# Design review: a minibinder for a Propionibacteriaceae transcriptional repressor

Target sequence: MPATVTLSPEEATALLRNAGLRVTRQRVAALQSLADHKHATVDHIVTSLEGGLPKVSFQAVYLVVADLLRAGIITRLDLPGHPSRYELNLRDNHHHVVCTVCGRVEDVACAVGEAPCLHPSQTHDMDIAVADVLYRGVCRACRENPAP

Starting binder: GRPAAHAGNLEEFARDFQEAARDRELSDERYLELFIGFGIDALRVSKDRVPAEQSAELTLPSGAVVSVRVTRNADGSLTLRLRSDREERTYVIN

Computed backbone of the complex, before any changes:
Amino acid sequence: MPATVTLSPEEATALLRNAGLRVTRQRVAALQSLADHKHATVDHIVTSLEGGLPKVSFQAVYLVVADLLRAGIITRLDLPGHPSRYELNLRDNHHHVVCTVCGRVEDVACAVGEAPCLHPSQTHDMDIAVADVLYRGVCRACRENPAP
Amino acid sequence: GRPAAHAGNLEEFARDFQEAARDRELSDERYLELFIGFGIDALRVSKDRVPAEQSAELTLPSGAVVSVRVTRNADGSLTLRLRSDREERTYVIN
Repeated sequence: MPATVTLSPEEATALLRNAGLRVTRQRVAALQSLADHKHATVDHIVTSLEGGLPKVSFQAVYLVVADLLRAGIITRLDLPGHPSRYELNLRDNHHHVVCTVCGRVEDVACAVGEAPCLHPSQTHDMDIAVADVLYRGVCRACRENPAP
Repeated sequence: GRPAAHAGNLEEFARDFQEAARDRELSDERYLELFIGFGIDALRVSKDRVPAEQSAELTLPSGAVVSVRVTRNADGSLTLRLRSDREERTYVIN
């Protein structure tokens, strides 16, 4: 289980500049929020920013997240029926397990440690650079307390 | 319970989006792409609170106007429809 990542303002600034993005308070704060909170939704980010940027709108945070995603600074995890989740792009080839009932997400380290960690049975004439694995299941809490 | 993603009022959502995007230099296509993607996410989160039919107008950076409509289908899914004078885009949210 990866440790909580702390991102200094200087580190956040460097990430933005290296990606060609203008440094803004909203972008720095969103990056720091994502360092502190694994697999955050936009709601989680907005809530975490209320102390420092109380007037930031849901839409403004979405636009910041879109910029960071396009720049490759963060990645997105989608689970049908649940809001998208985001995390810093650590480039460590980790994967995810998700509960399809409650949307709980956890990291799983790649046993191989190099991309692609899995080879498809057919390449269809493509050079395969990465294999992203998403394990879908039902967590213990949801199995033991099913919704009526 | 999920007030932060407020697609339950489409006019308010579109207005807030337009305000948040005001300072950004976006093409019409990128503006629409972002609006649609965020709209789909917001509709998923607030699906049970979405009225059977809603509409709004979206003014693109060029000044072109797009009508936006969200309707609830018989199976409970939602349809997001965006229409301009030249094209229509349709998305189903389950």

All structures here are computed, and every effect on binding is a prediction that has not been tested by experiment.

## 1. Ala4→Ile/Phe13→Gln/Phe17→Leu

In the starting binder, which is the first reference, loop residue Ala4 grazes target Asp43. On binder helix 1, Phe13 brushes target Gln59, while Phe17 rests against target Gln59 and Leu63. Replacing all three ranks far worse. The binder cannot be placed reliably, possibly because the lost aromatic rings help seat helix 1.

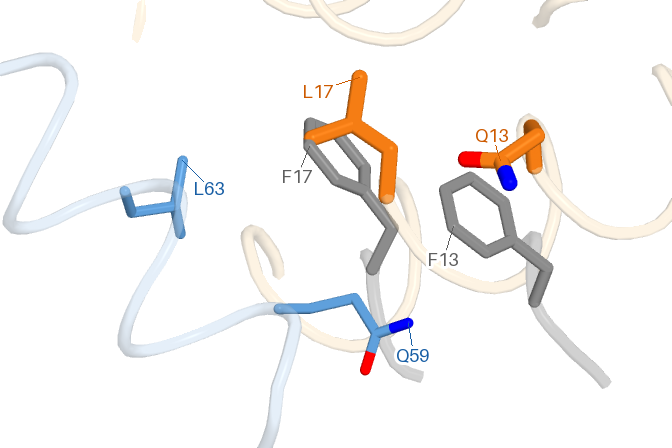
Phe17→Leu/Phe13→Gln, with old side chains in gray, new ones in orange, and target Gln59 and Leu63 in blue. Here and below, any dashes link polar atoms that lie close in one sampled model; the text counts only contacts that most of the models share.

## 2. Phe13→Glu/Phe17→Met

The same rings near target Gln59 and Leu63 give way to an acid and a flexible nonpolar chain. The variant comes out far behind in the prediction, again without a dependable pose. Both steps remove both rings, so neither shows which matters more.

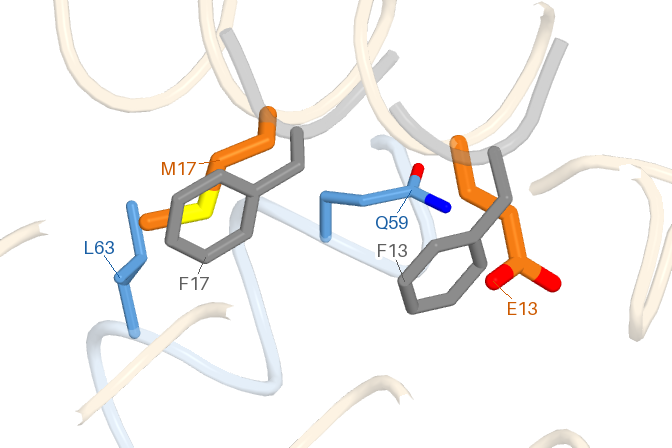
Phe17→Met/Phe13→Glu beside target Gln59 and Leu63.

## 3. Phe13→Leu/Arg24→Gln/Phe38→Met

Binder Phe13 only skims target Gln59. Loop residue Arg24 meets target Leu63 and forms a salt bridge with Asp67, but lies near the target's positive Arg27. Phe38, on binder helix 2, contacts target Tyr62 and Leu63. The substitutions are predicted to improve binding greatly, and this design becomes the reference.

Leu13 stays peripheral, and Gln24 keeps only a faint contact with target Leu63. Met38 lies against target Phe58, Gln59 and Tyr62, while binder Ala42 and Arg44 gain contacts with target Phe58 and Gly81, respectively. A flexible residue 38 may let helix 2 settle better, and losing the charge repulsion may also help.

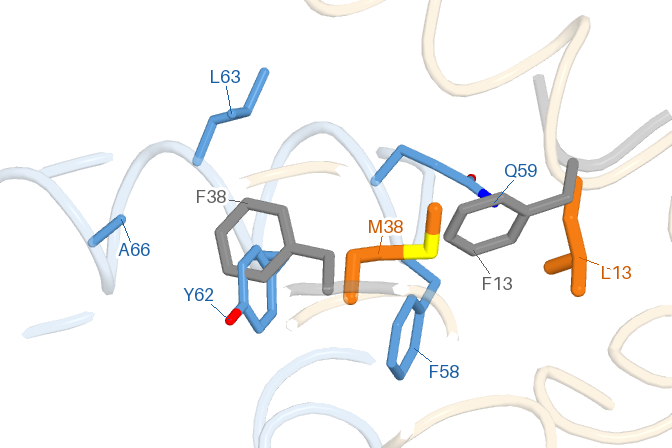
Phe38→Met/Phe13→Leu with target Phe58, Gln59, Tyr62, Leu63 and Ala66.

## 4. Leu13→Phe/Met38→Phe

Phenylalanine returns in place of Leu13, which grazes target Gln59, and Met38, which contacts target Phe58, Gln59 and Tyr62. The result ranks far worse and yields no trustworthy pose. It differs from the start only by Gln24, so that substitution alone cannot account for the gain in step 3.

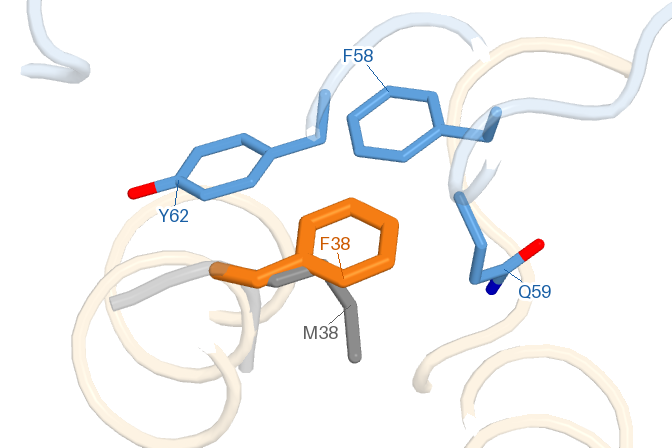
Met38→Phe with target Phe58, Gln59 and Tyr62.

## 5. Pro3→Asn/Asp16→Ser/Leu34→Arg

In the reference, loop residue Pro3 just reaches target Asp43, Asp16 on helix 1 leans on target Gln59, and Leu34 on helix 2 meets target Leu63. This step is predicted to impair binding severely. No reliable complex emerges, though putting a charge into a leucine-to-leucine contact is a plausible cause.

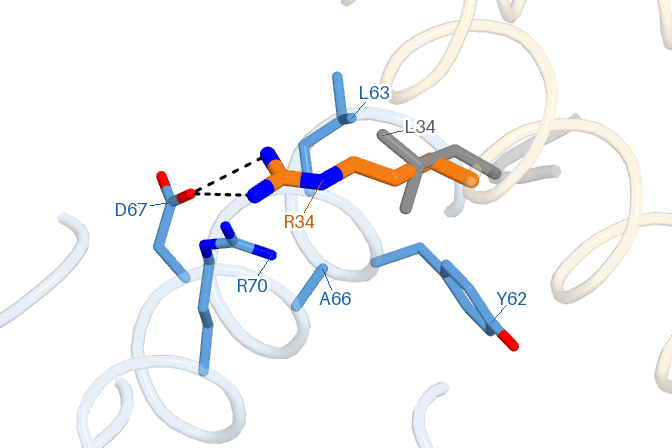
Leu34→Arg with target Tyr62, Leu63, Ala66, Asp67 and Arg70.

## 6. Leu13→Ser/Ala21→Val

Both substitutions fall on helix 1, where Leu13 lightly touches target Gln59 and Ala21 lightly touches target Leu63. The variant comes out behind in the prediction.

Ser13 makes no stable contact, Val21 brushes target Gln59, and the binder shifts. New interactions include a salt bridge from Arg30 to target Asp67 and a hydrogen bond from Asp41 to target Tyr62. These apparently do not repay the packing that binder Asp16, Phe17 and Ala42 lose against target Gln59, Leu63 and Phe58, respectively.

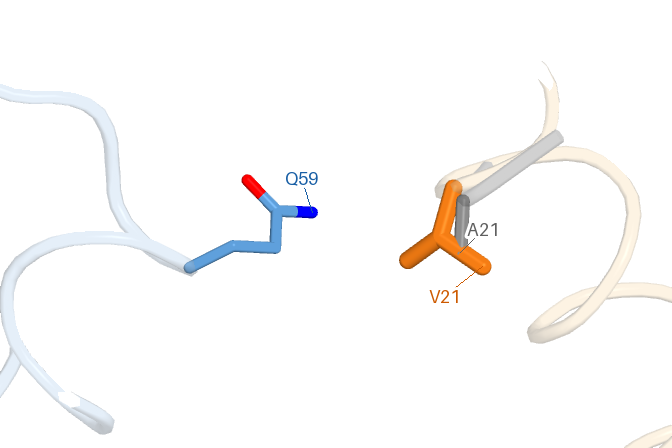
Ala21→Val near target Gln59, with the old binder laid onto the new pose.

## 7. Asp16→Asn/Met38→Ala

This step neutralizes Asp16, which sits against target Gln59, and shortens Met38, which spans target Phe58, Gln59 and Tyr62. It ranks better, and both substitutions are carried forward.

Asn16 adds a contact with target Ser57. Ala38 retains only target Tyr62, but binder Asp41 now meets target Phe58, and Val45 meets target Asp43. A small residue 38 may bring the rest of helix 2 closer, although its effect cannot be separated from that of Asn16.

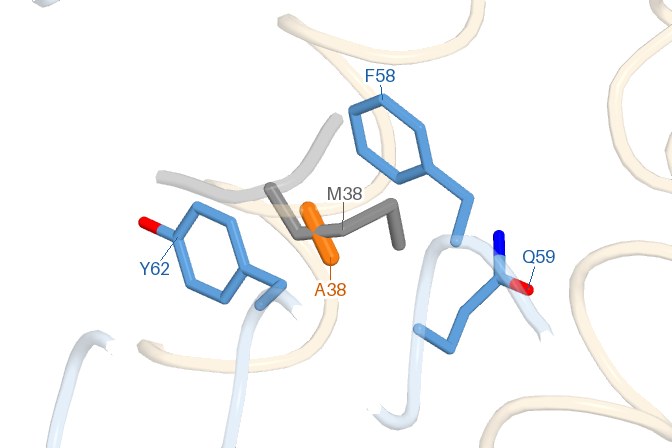
Met38→Ala with target Phe58, Gln59 and Tyr62.

## 8. Arg2→Phe/Asp41→Asn

Two charges are removed: loop residue Arg2, in marginal contact with target Glu50, and Asp41 on helix 2, against target Phe58. The pair is predicted to destabilize the complex. Phe2 skims target Asp43 and Thr47, and Asn41 keeps the contact its predecessor had. These small differences do not clearly explain the loss.

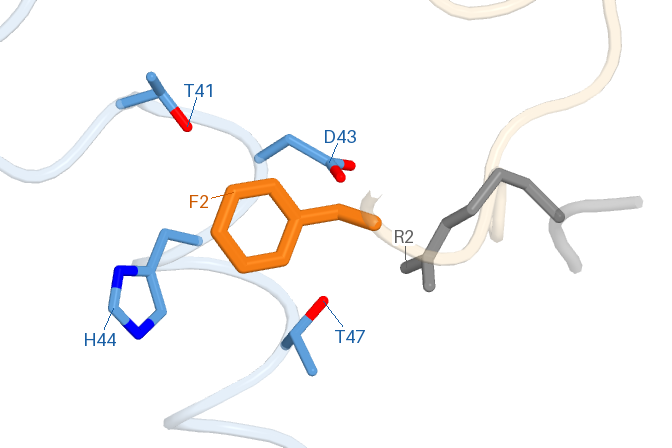
Arg2→Phe near target Thr41, Asp43, His44 and Thr47, with the old binder laid onto the new pose.

## 9. Ala5→Met/Phe17→Tyr/Ala42→Gly

Loop residue Ala5 grazes target Gln59, Phe17 rests on target Gln59 and Leu63, and Ala42 on helix 2 abuts target Phe58. With these replaced, the design falls far behind in the prediction.

The pose moves, Met5 and Gly42 hold no lasting contact, and binder His6 loses its hydrogen bond to target Asp43. Tyr17 keeps target Gln59 but loses Leu63. Its hydroxyl may suit that nonpolar surface poorly, and glycine may loosen helix 2.

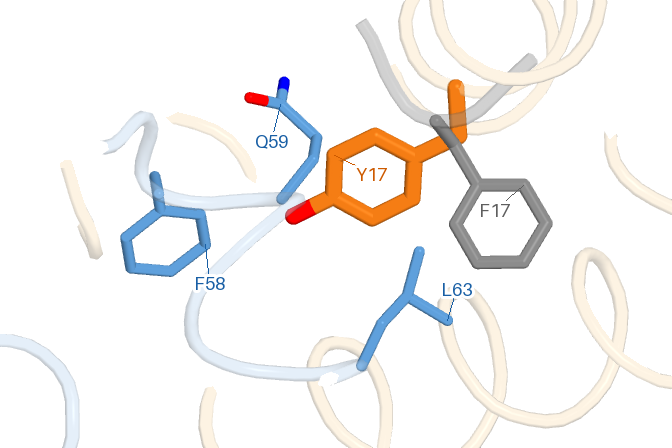
Phe17→Tyr with target Phe58, Gln59 and Leu63.

## 10. Arg30→Asp/Gly37→Asp/Ala38→Val

Along helix 2, Arg30 lies near the like charge of target Arg70, while Gly37 brushes target Tyr62 and Ala38 sits against it. The substitutions rank far worse, leaving the binder's placement uncertain. Added charge and a branched side chain beside that ring may outweigh any relief of repulsion.

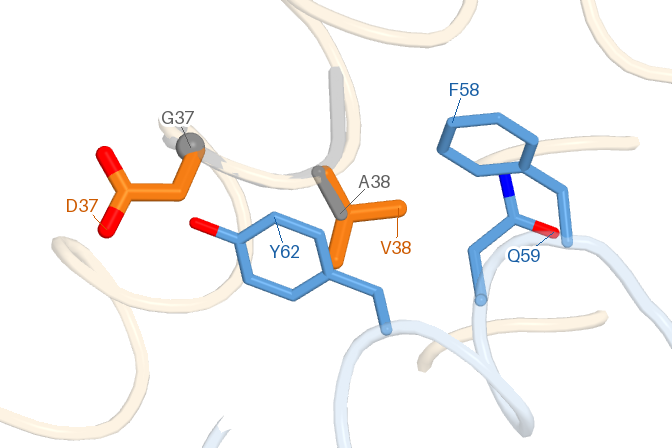
Ala38→Val/Gly37→Asp with target Phe58, Gln59 and Tyr62, the variant laid onto the reference pose.

## 11. Ala20→Glu/Arg44→Trp

Ala20 on helix 1 nestles against target Gln59 and Ala60, and Arg44 on helix 2 lies along target Pro83. Replacing them is predicted to impair binding sharply. No convincing pose remains. Glutamate may not fit where a methyl group meets the target helix, but the tryptophan could also be responsible.

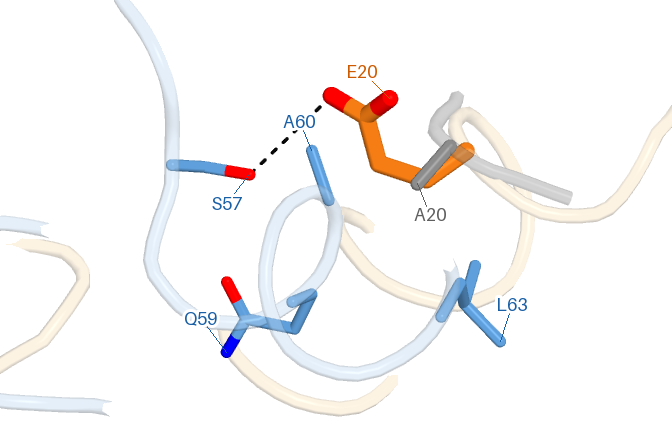
Ala20→Glu with target Ser57, Gln59, Ala60 and Leu63.

## 12. Gln24→Met/Ala38→Gly/Ala42→Ile

Binder Gln24 just reaches target Leu63, Ala38 contacts target Tyr62, and Ala42 contacts target Phe58. The variant ranks far worse.

Met24 engages target Leu63 and Ile42 reaches target Phe58 and Gln59, but Gly38 makes only glancing contacts. Binder His6 and Val45 lose their interactions with target Asp43, and Asn16 loses target Ser57. Isoleucine may prop the helix away, while glycine may weaken it.

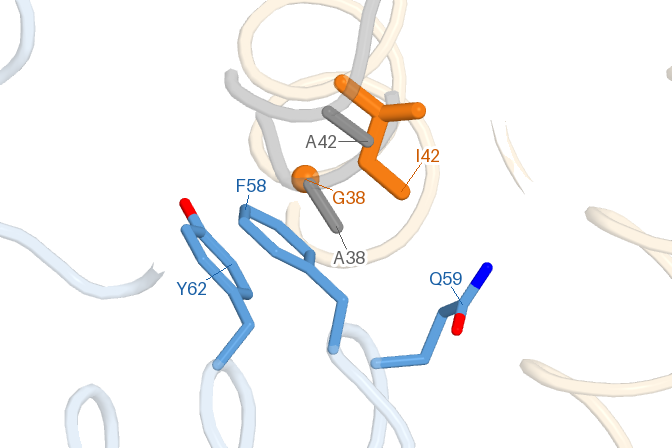
Ala42→Ile/Ala38→Gly with target Phe58, Gln59 and Tyr62.

## 13. Leu13→Phe/Gln24→Tyr

Aromatic rings replace Leu13 and Gln24, which only skim target Gln59 and Leu63, respectively. The design comes out ahead in the prediction and becomes the reference.

Phe13 lies against target Phe58 and Gln59, and Tyr24 against target Leu63 and Asp67. Binder Asp41 trades its contact with target Phe58 for a hydrogen bond to the target's Ser84 backbone. Val45 gains target Pro83, while Asn16 loses target Ser57. The rings probably cover surface that was poorly reached before. Since Phe13 is accommodated here, Phe38, alone or with Phe13, is the likelier problem in step 4.

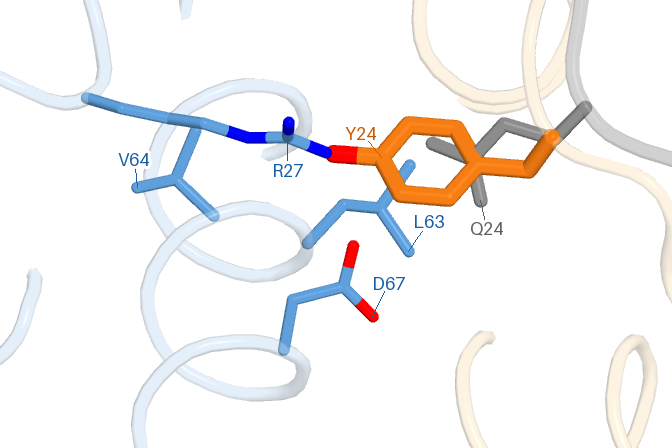
Gln24→Tyr with target Arg27, Leu63, Val64 and Asp67.

## 14. Ala38→Phe/Val45→Glu

On helix 2, Ala38 meets target Tyr62, and Val45 touches target Asp43 and Pro83. These substitutions are predicted to destabilize the complex strongly.

Phe38 contacts target Phe58, Gln59 and Tyr62, with a backbone hydrogen bond to the last. However, binder Asp41 and Arg44 come off target Pro83, the bond to target Ser84 disappears, and Glu45 sits near the target's negative Asp43. Bulk and repulsion may both push this end of the helix away.

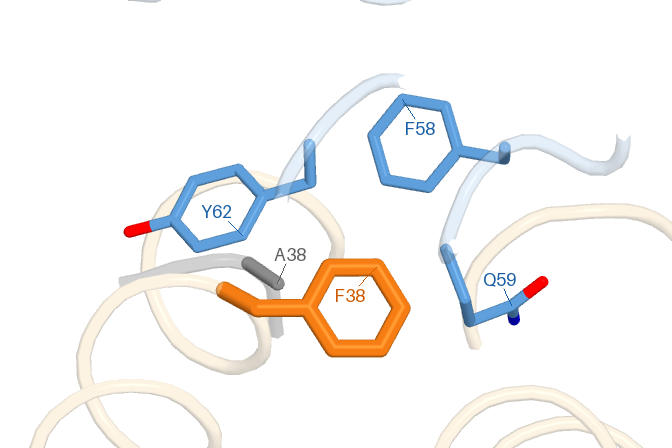
Ala38→Phe with target Phe58, Gln59 and Tyr62.

## 15. Tyr24→Trp/Ala38→Arg

Larger side chains replace Tyr24, against target Leu63 and Asp67, and Ala38, against target Tyr62. The variant ranks far worse and has no well-defined pose. A long, charged residue 38 is the likelier cause given the earlier steps, though tryptophan is not tested alone.

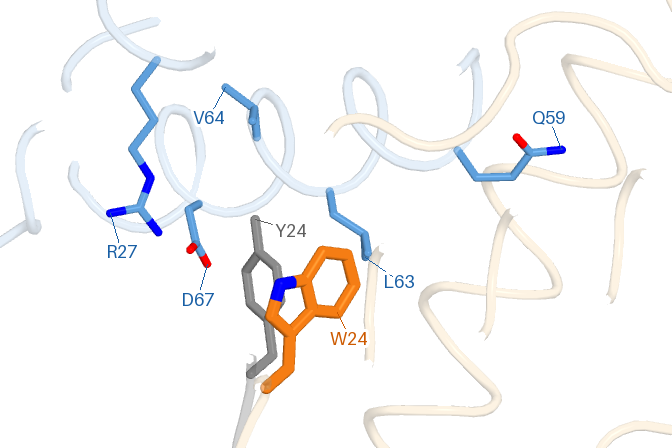
Tyr24→Trp with target Arg27, Gln59, Leu63, Val64 and Asp67, the variant laid onto the reference pose.

## The final design and what the target favors

The best design is that of step 13, which ranks far better than the start and has a confidently predicted interface. Its net substitutions are Asp16→Asn/Arg24→Tyr/Phe38→Ala.

Final binder: GRPAAHAGNLEEFARNFQEAARDYELSDERYLELFIGAGIDALRVSKDRVPAEQSAELTLPSGAVVSVRVTRNADGSLTLRLRSDREERTYVIN

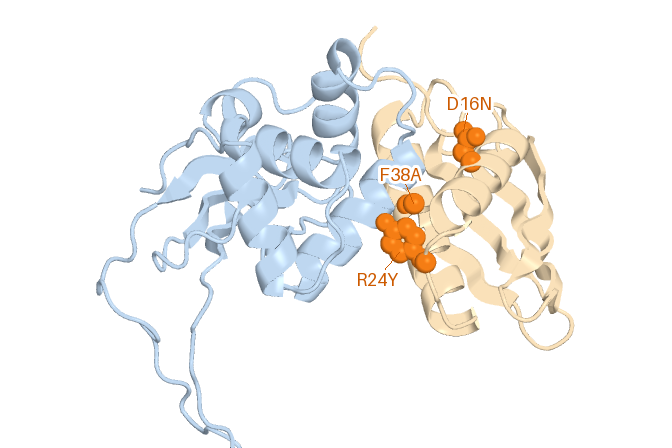
The final complex, with the target in pale blue, the binder in pale orange, and side chains that differ from the start as orange spheres.

The predictions favor mostly nonpolar coverage of target Phe58, Gln59, Tyr62 and Leu63, although preferences at single positions are inferred from grouped substitutions. On the binder, this means phenylalanine at 13 and 17, tyrosine at 24 and leucine at 34, with a neutral asparagine at 16. Alanine is favored at 20, 38 and 42, where the helices appear to approach the target closely.

Around that core, binder His6 hydrogen-bonds to target Asp43, and Val45 contacts target Asp43 and Pro83. Binder Asp41 and Arg44 bond to the target backbone at Ser84 and His82, respectively.

The predictions disfavor designs that replace Phe17, put charge at 20, 34, 37 or 38, place either bulk or glycine at 38 or 42, or bring an acid at 45 close to target Asp43. Extra contacts at one position tend not to pay when they cost the fit elsewhere.